# Fitting a minibinder to a transposase surface of mixed chemistry

How does a small protein grip a surface where greasy patches sit right beside charged side chains? Covering hydrocarbon is usually favorable, but any polar group buried along the way loses its water and needs a new partner. That is the problem posed by this site, formed by two helices and nearby loops of a transposase IS200-like domain-containing protein from the FCB group of bacteria.

The target sequence, possibly one domain of the full protein: MSTYTQFLYQLVFGSKDHSAFLSSKNREILFAYIAGILKNKSCHSYIVGGAVNHIHIITHIHPTICPAYLNKDIKEATHAMICRERSLFQNFPGWQVGYSGFTYHISSKQPLIKYVMNQEEHHKSVSFKDELISMLKENDIEYKEEYLFI

The starting design, a 93-residue minibinder: DEEDEEEIFYLPPEILKALEEEYGLPRKVLLEFLKTMFEMTEEEQREGLREAYREEYPDLSEEEIERKVDRVMASPYGQARKILAENLERLRQ

The predicted pose of the binder on its target:
């Protein structure tokens, strides 16, 4: 008997204090690096994107992979890579503690991909904090506003 | 100048393939990324790694952190850096 799964996630995390560090020119390198990490862990990513201060990942997560450990591994590897490549990534303050994770029906895949592709335009008028609060409310997740900045 | 760049940025095929797999970048973009390696010294890159690992692994000794740094510099990325530095030095002579 074979295992058949559809575990579609969005993972979201940002820099400390939501400080800007990620120029448009160098984002693609970081996004590709994250996609490589996911591939090496047998997780099929559909898109990795974000803006000046945060990352969105739309991916399947393999059933043997704990989402919390996946997020930790991504943060640790990217922190090291960003600090190694300071000529490309200036002013990185570190990742904020924690992350957000949401699951979706497969019919949401294309809308999610489009949403992540449009991150730079979206954040011309919407802060990451407001985006995160909106996503938490949409998913009926309780939160304390003071913890969103730790 | 173009011929010099081809000699400077030549990598053994197995190392280039490993980098393409790690980063998932088109070869042209990967080569542009590799050119930025020399905007930093190896020691500057090592110090960046130490800083990141100290924050992410506060329980590790400095010896354990240095072993983690050494593993990165021995990876296909670090091997590529050494080869490119040697290529550049040959062209200066």
């Amino acid at each position: 008997m074979s295992t058949y799964t559809q575990f579609l996630y969005q993972l979201v995390f940002g820099s400390k204090d939501h400080s800007a560090f990620l120029s448009s020119k160098n984002r693609e390198i970081l996004f590709a690096y994250i996609a490589g990490i996911l591939k090496n862990k047998s997780c099929h990513s559909y898109i990795v994107g974000g803006a000046v201060n945060h990352i969105h990942i739309i991916t399947h997560i393999h059933p043997t992979i704990c989402p919390a450990y996946l997020n930790k591994d991504i943060k640790e590897a990217t922190h090291a890579m960003i600090c190694r490549e300071r000529s490309l990534f200036q002013n990185f303050p570190g990742w904020q503690v924690g992350y957000s994770g949401f699951t979706y029906h497969i019919s949401s895949k294309q809308p999610l991909i489009k949403y992540v592709m449009n991150q730079e335009e979206h954040h011309k008028s919407v802060s990451f904090k407001d985006e995160l609060i909106s996503m938490l409310k949409e998913n009926d997740i309780e939160y304390k506003e003071e913890y969103l900045f730790i | 100048d173009e011929e010099d760049e081809e000699e400077i940025f030549y990598l053994p095929p197995e190392i280039l393939k490993a980098l393409e797999e790690e980063y998932g970048l088109p070869r042209k973009v990967l080569l542009e990324f590799l050119k930025t390696m020399f905007e930093m010294t190896e020691e500057e890159q090592r110090e960046g790694l130490r800083e990141a690992y100290r924050e992410e692994y506060p329980d590790l000794s400095e010896e354990e952190i240095e072993r983690k740094v050494d593993r990165v510099m021995a990876s296909p990325y670090g091997q590529a850096r050494k080869i490119l530095a040697e290529n550049l030095e040959r062209l200066r002579q």

All structures and binding outcomes here are computed predictions, and none comes from an assay. Each candidate makes one substitution in the binder and is compared with the reference, the best design up to that point.

## 1. Q45→Y

Predicted binding is greatly reduced by Q45→Y. In the reference, this glutamine on binder helix 4 rests against the target's R84. Tyrosine can pair well with arginine, but here no reliable bound arrangement emerges. Perhaps a rigid ring cannot fit where a slim, flexible amide does.

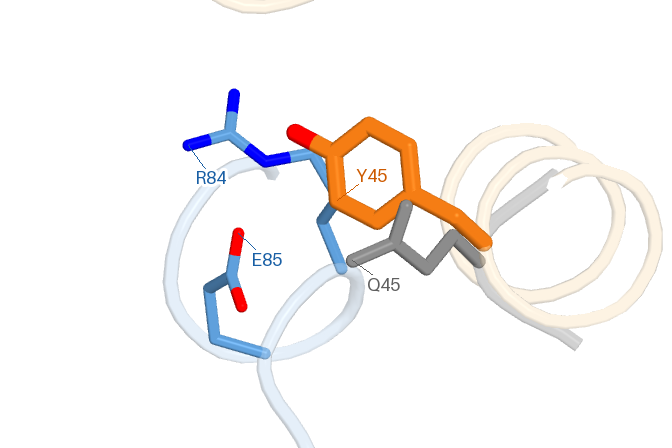
Q45→Y overlaid on the reference pose near target R84 and E85, with the old side chain gray, the new one orange and target residues blue. Throughout, dashed lines are the polar contacts of just the one model drawn; the discussion ignores those that don't recur across predictions.

## 2. M40→N

With M40→N, the candidate comes out far behind in the prediction. The methionine reaches from a binder loop to lie along target R84, E85, R86 and S87, and the asparagine version has no convincing docked structure. Even charged residues offer hydrocarbon to lean on, and a short polar side chain probably cannot cover this stretch.

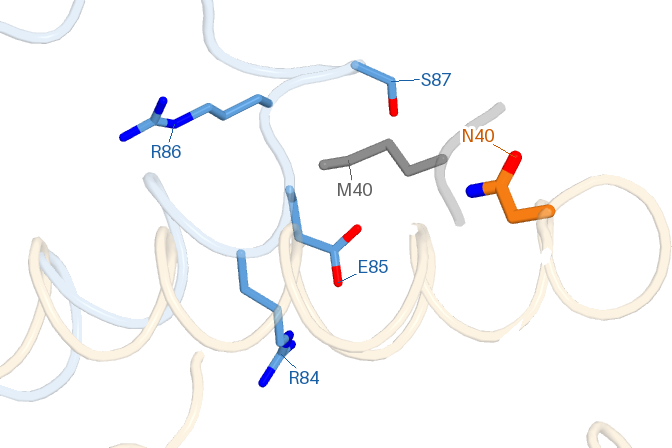
M40→N overlaid on the reference pose beside target R84 through S87.

## 3. G48→A

G48→A is predicted to be very harmful. The glycine, in binder helix 4, only grazes target C83 and R86, yet one added methyl group leaves the model unable to place the binder with confidence. Alanine normally suits a helix better than glycine, so the likely trouble is lack of room.

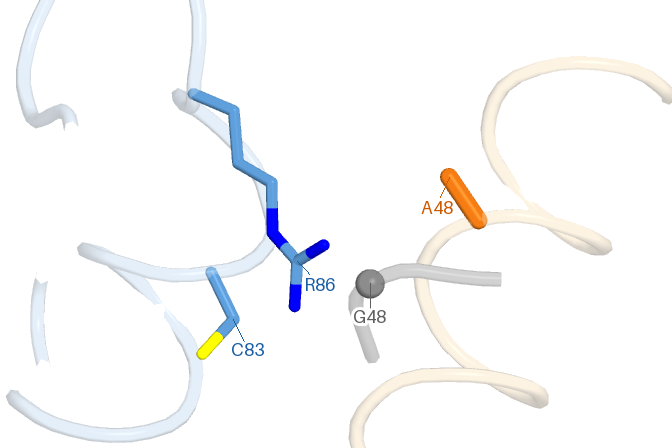
G48→A on the reference pose, with target C83 and R86.

## 4. T36→Q

Predicted binding drops steeply with T36→Q. From binder helix 3, the threonine brushes target S87 and L88. Glutamine is longer and lacks threonine's compact branch, and it yields no dependable complex. Crowding is possible, though such light contacts do not explain the size of the loss.

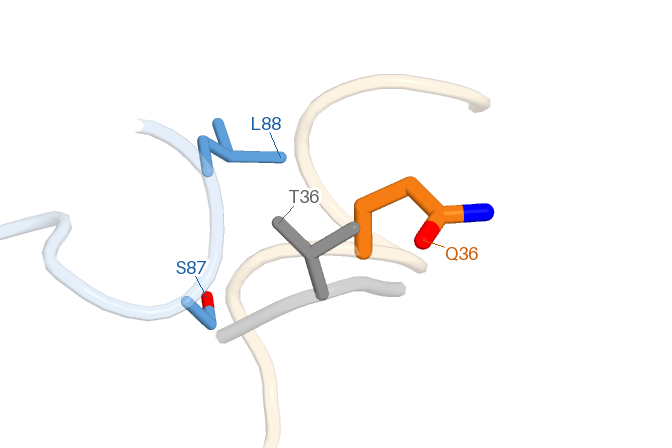
T36→Q superimposed on the reference pose near target S87 and L88.

## 5. E55→F

E55→F puts the candidate far behind in the prediction. This glutamate on binder helix 4 forms a salt bridge with target K16 and lies against H79. With phenylalanine, the binding mode becomes uncertain. A ring could in principle stack on the histidine, but it offers the lysine no countercharge, which may be the main cost.

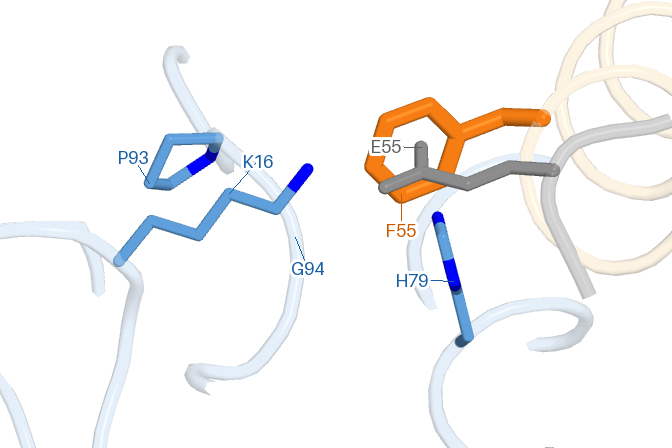
E55→F on the reference pose among target K16, H79, P93 and G94.

## 6. E39→Q

Predicted binding is essentially unchanged by E39→Q. Both side chains extend from binder helix 3 to touch target S87. Glutamine keeps glutamate's length and shape while dropping its charge, so the charge appears dispensable here. With no gain, the starting design remains the reference.

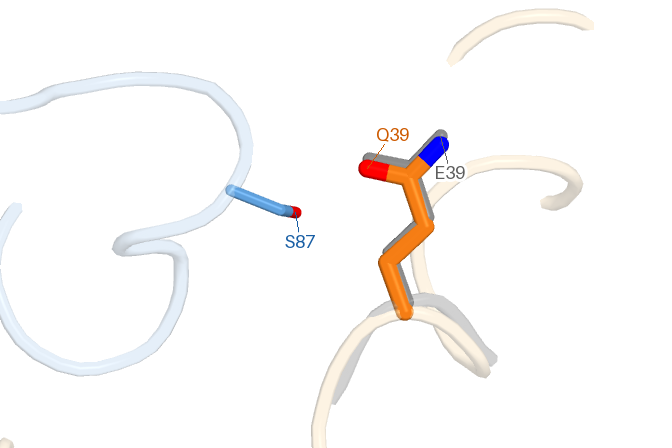
E39→Q next to target S87.

## 7. Y77→N

The substitution Y77→N is predicted to do severe harm. The tyrosine, on binder helix 6, lies against target R84 and E85 and hydrogen-bonds to the latter. The asparagine candidate finds no trustworthy fit. Its amide can form hydrogen bonds too, but presumably lacks both the reach and the broad face of the ring.

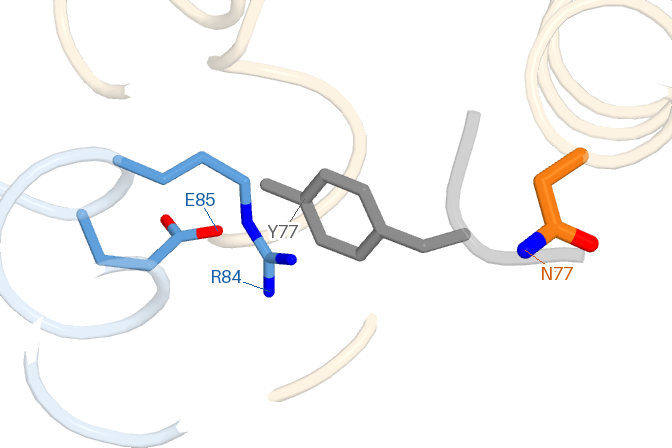
Y77→N overlaid on the reference pose by target R84 and E85.

## 8. F33→K

F33→K sharply reduces predicted binding. On binder helix 3, the phenylalanine meets target I29, L88 and E85. Lysine might seem a partner for that glutamate, but the model cannot settle on a complex. Putting a charge against isoleucine and leucine probably costs more than a salt bridge could repay.

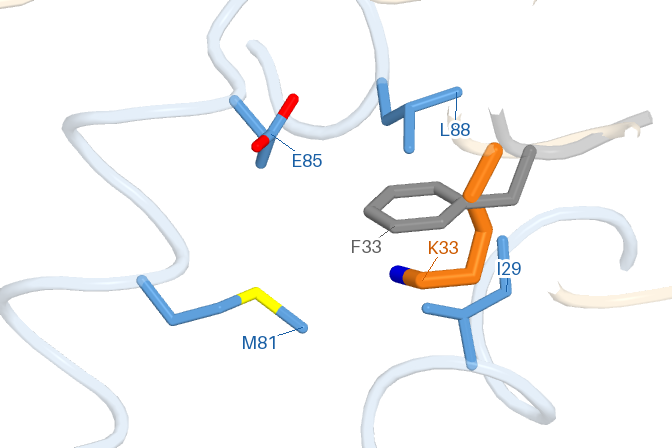
F33→K on the reference pose, surrounded by target I29, M81, E85 and L88.

## 9. L25→T

The L25→T candidate trails by a wide margin in the prediction. This leucine in a binder loop covers target I29 and A32, a nonpolar patch on one helix. Threonine gives no well-defined docking, plausibly because it is too short to cover the patch and brings a hydroxyl to a greasy surface.

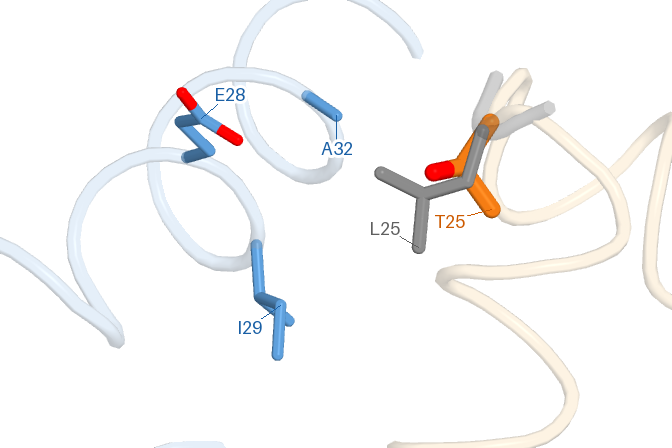
L25→T superimposed on the reference pose near target E28, I29 and A32.

## 10. Y53→F

Predicted binding is heavily reduced by Y53→F. The tyrosine on binder helix 4 sits against target A80, and removing only its hydroxyl leaves the bound arrangement in doubt. That hydroxyl has no modelled hydrogen bond to the target, so the contacts do not explain the result.

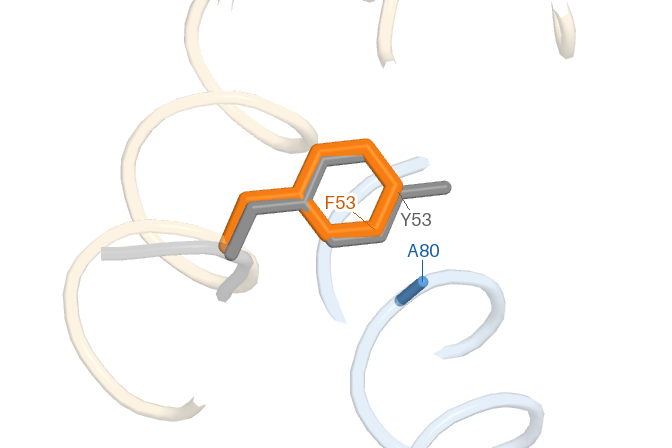
Y53→F on the reference pose beside target A80.

## 11. G48→Y

G48→Y is predicted to be highly damaging. A large aromatic ring replaces the glycine that skims target C83 and R86, and no credible binding mode results. With both alanine and tyrosine disfavored, the simplest inference is that binder helix 4 passes too close to the target here to carry a side chain.

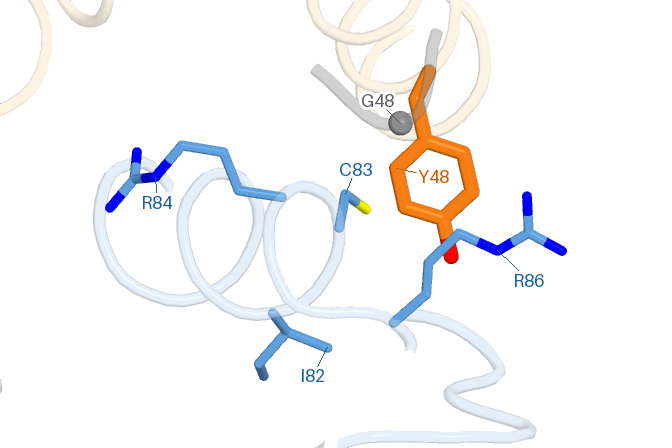
G48→Y with target I82, C83, R84 and R86.

## 12. Y23→Q

With Y23→Q, predicted binding falls a long way. From binder helix 2, the tyrosine presses on target Y33 and hydrogen-bonds to R84, linking the two target helices of the site. Glutamine produces no secure placement. It retains hydrogen-bonding ability, but probably cannot supply aromatic packing and reach the arginine as tyrosine does.

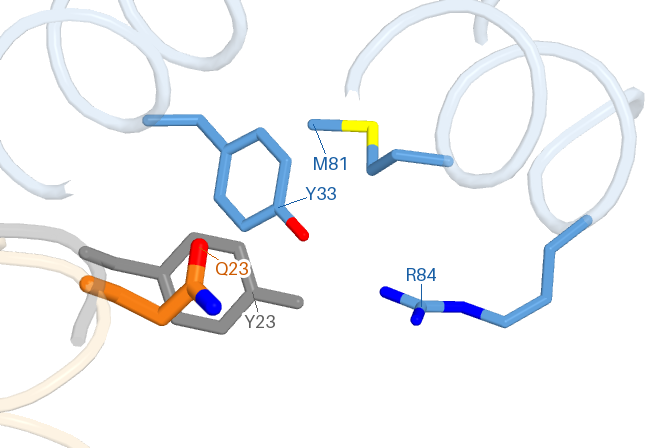
Y23→Q overlaid on the reference pose near target Y33, M81 and R84.

## 13. E39→D

E39→D comes out far behind in the prediction. Aspartate keeps the charge of the glutamate touching target S87 but is one methylene shorter, and the complex is no longer modelled reliably. Since glutamine is tolerated, length seems to matter more than charge. Aspartate's weaker preference for helices may also unsettle binder helix 3.

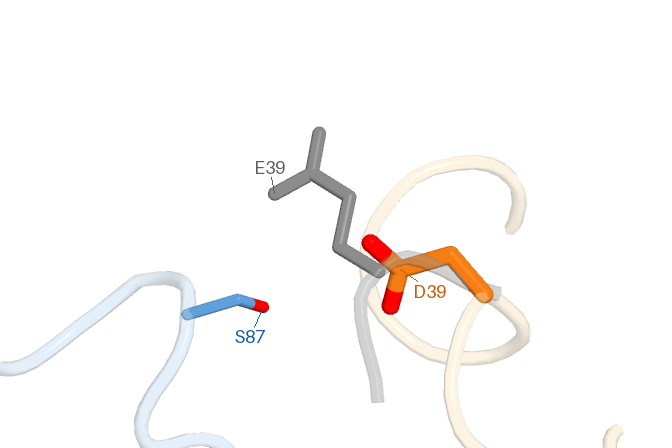
E39→D on the reference pose next to target S87.

## 14. A52→L

A52→L is predicted to be strongly harmful. The alanine on binder helix 4 nestles among target H79, A80 and C83, and the leucine version has no clear way to dock. One turn from binder G48, this looks like another close approach, where extra bulk would push the helices apart.

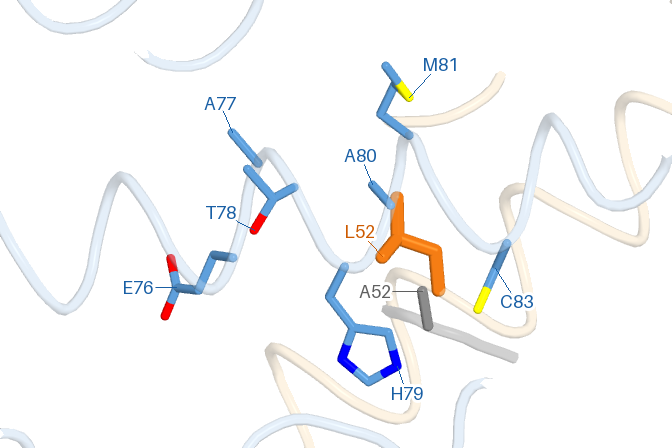
A52→L superimposed on the reference pose against target E76 through M81 and C83.

## 15. E56→M

Predicted binding is improved by E56→M. The glutamate on binder helix 4 touches target E76 and H79 and hydrogen-bonds to the histidine, but it holds its negative charge close to that of E76. Methionine gives up the hydrogen bond, keeps both packing partners and also reaches A80. Relief of repulsion, along with nonpolar coverage, probably outweighs the lost bond.

Elsewhere, binder Y23, L25 and F33 pick up target I29, E28 and N26, respectively, while binder F33 leaves target E85 and binder A52 leaves A80. This candidate becomes the reference.

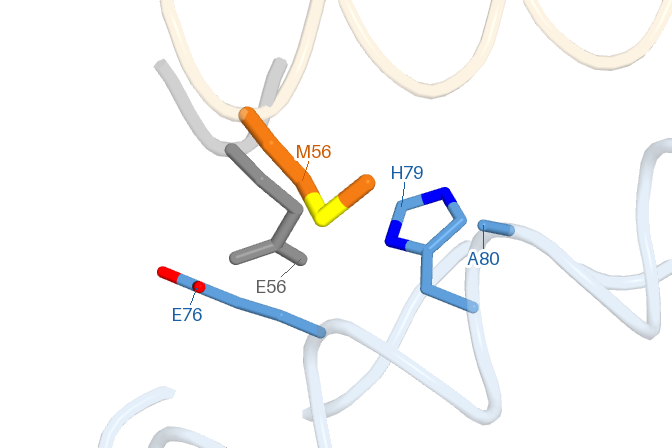
E56→M beside target E76, H79 and A80.

## 16. G24→N

Added to the design carrying M56, G24→N comes out ahead in the prediction. The glycine, in the loop after binder helix 2, makes only glancing contact with target A32. Asparagine settles against A32 and G36, whose small size leaves room on the helix surface. It also tolerates many of the backbone shapes glycine adopts, so it may add contact without straining the loop.

Binder E22 gains a hydrogen bond to target Y33, while binder F33 and Y77 lose their packing against target N26 and E85, respectively. The new reference carries both M56 and N24.

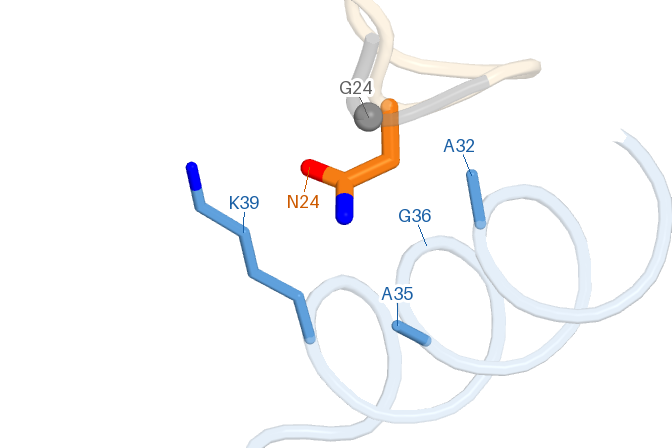
G24→N facing target A32, A35, G36 and K39.

## 17. N24→Y

N24→Y reduces predicted binding. The tyrosine lies against target A35 and K39 instead of asparagine's partners, A32 and G36. Binder F33 and E39 regain target E85 and S87, respectively, but binder Y23 and L25 both lose target I29, and the hydrogen bond from binder E22 to target Y33 disappears. The large ring seems to find its own contacts at its neighbors' expense, so N24 stays.

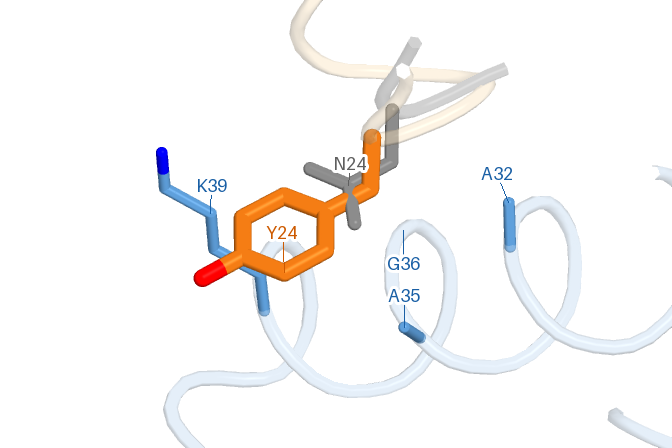
N24→Y near target A32, A35, G36 and K39.

## What this target wants

The best design is candidate 16, which combines E56→M and G24→N. Its interface is modelled with confidence, and its predicted binding is greatly improved over the start.

Its sequence: DEEDEEEIFYLPPEILKALEEEYNLPRKVLLEFLKTMFEMTEEEQREGLREAYREMYPDLSEEEIERKVDRVMASPYGQARKILAENLERLRQ

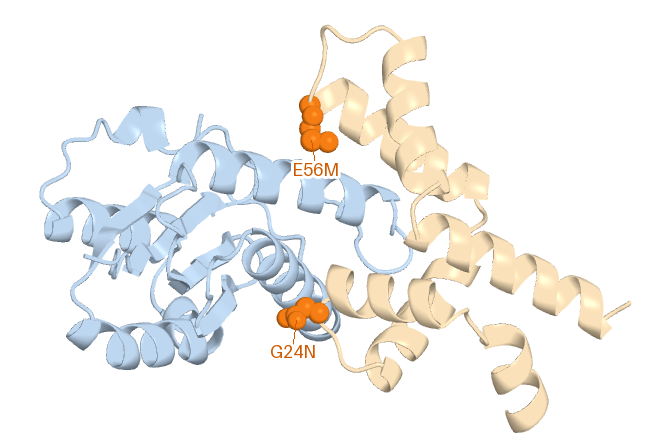
The final complex, with the target pale blue, the binder pale orange and the side chains changed from the start shown as orange spheres.

The predictions favor substantial hydrophobic side chains at binder L25 and F33, covering the target patch of I29, A32 and L88, and a long nonpolar one at M40, along target E85 to S87. They favor binder tyrosines at 23 and 77, which combine packing with hydrogen bonds to target R84 and E85, and at 53 for less clear reasons. Binder Q45 also supports the R84 and E85 region with a flexible amide.

Charge is best matched locally in these models: an acid at binder 55 for target K16, but an uncharged methionine at 56 beside target E76. Binder E51 pairs with target R86, though that pairing is untested.

Size matters too. The predictions prefer glycine at binder 48, alanine at 52, compact threonine at 36, a medium-sized asparagine at 24, and glutamate's length, charged or not, at 39. They argue against adding bulk where helix 4 hugs the target, putting short polar or charged groups on the greasy patch, and placing an acid next to target E76.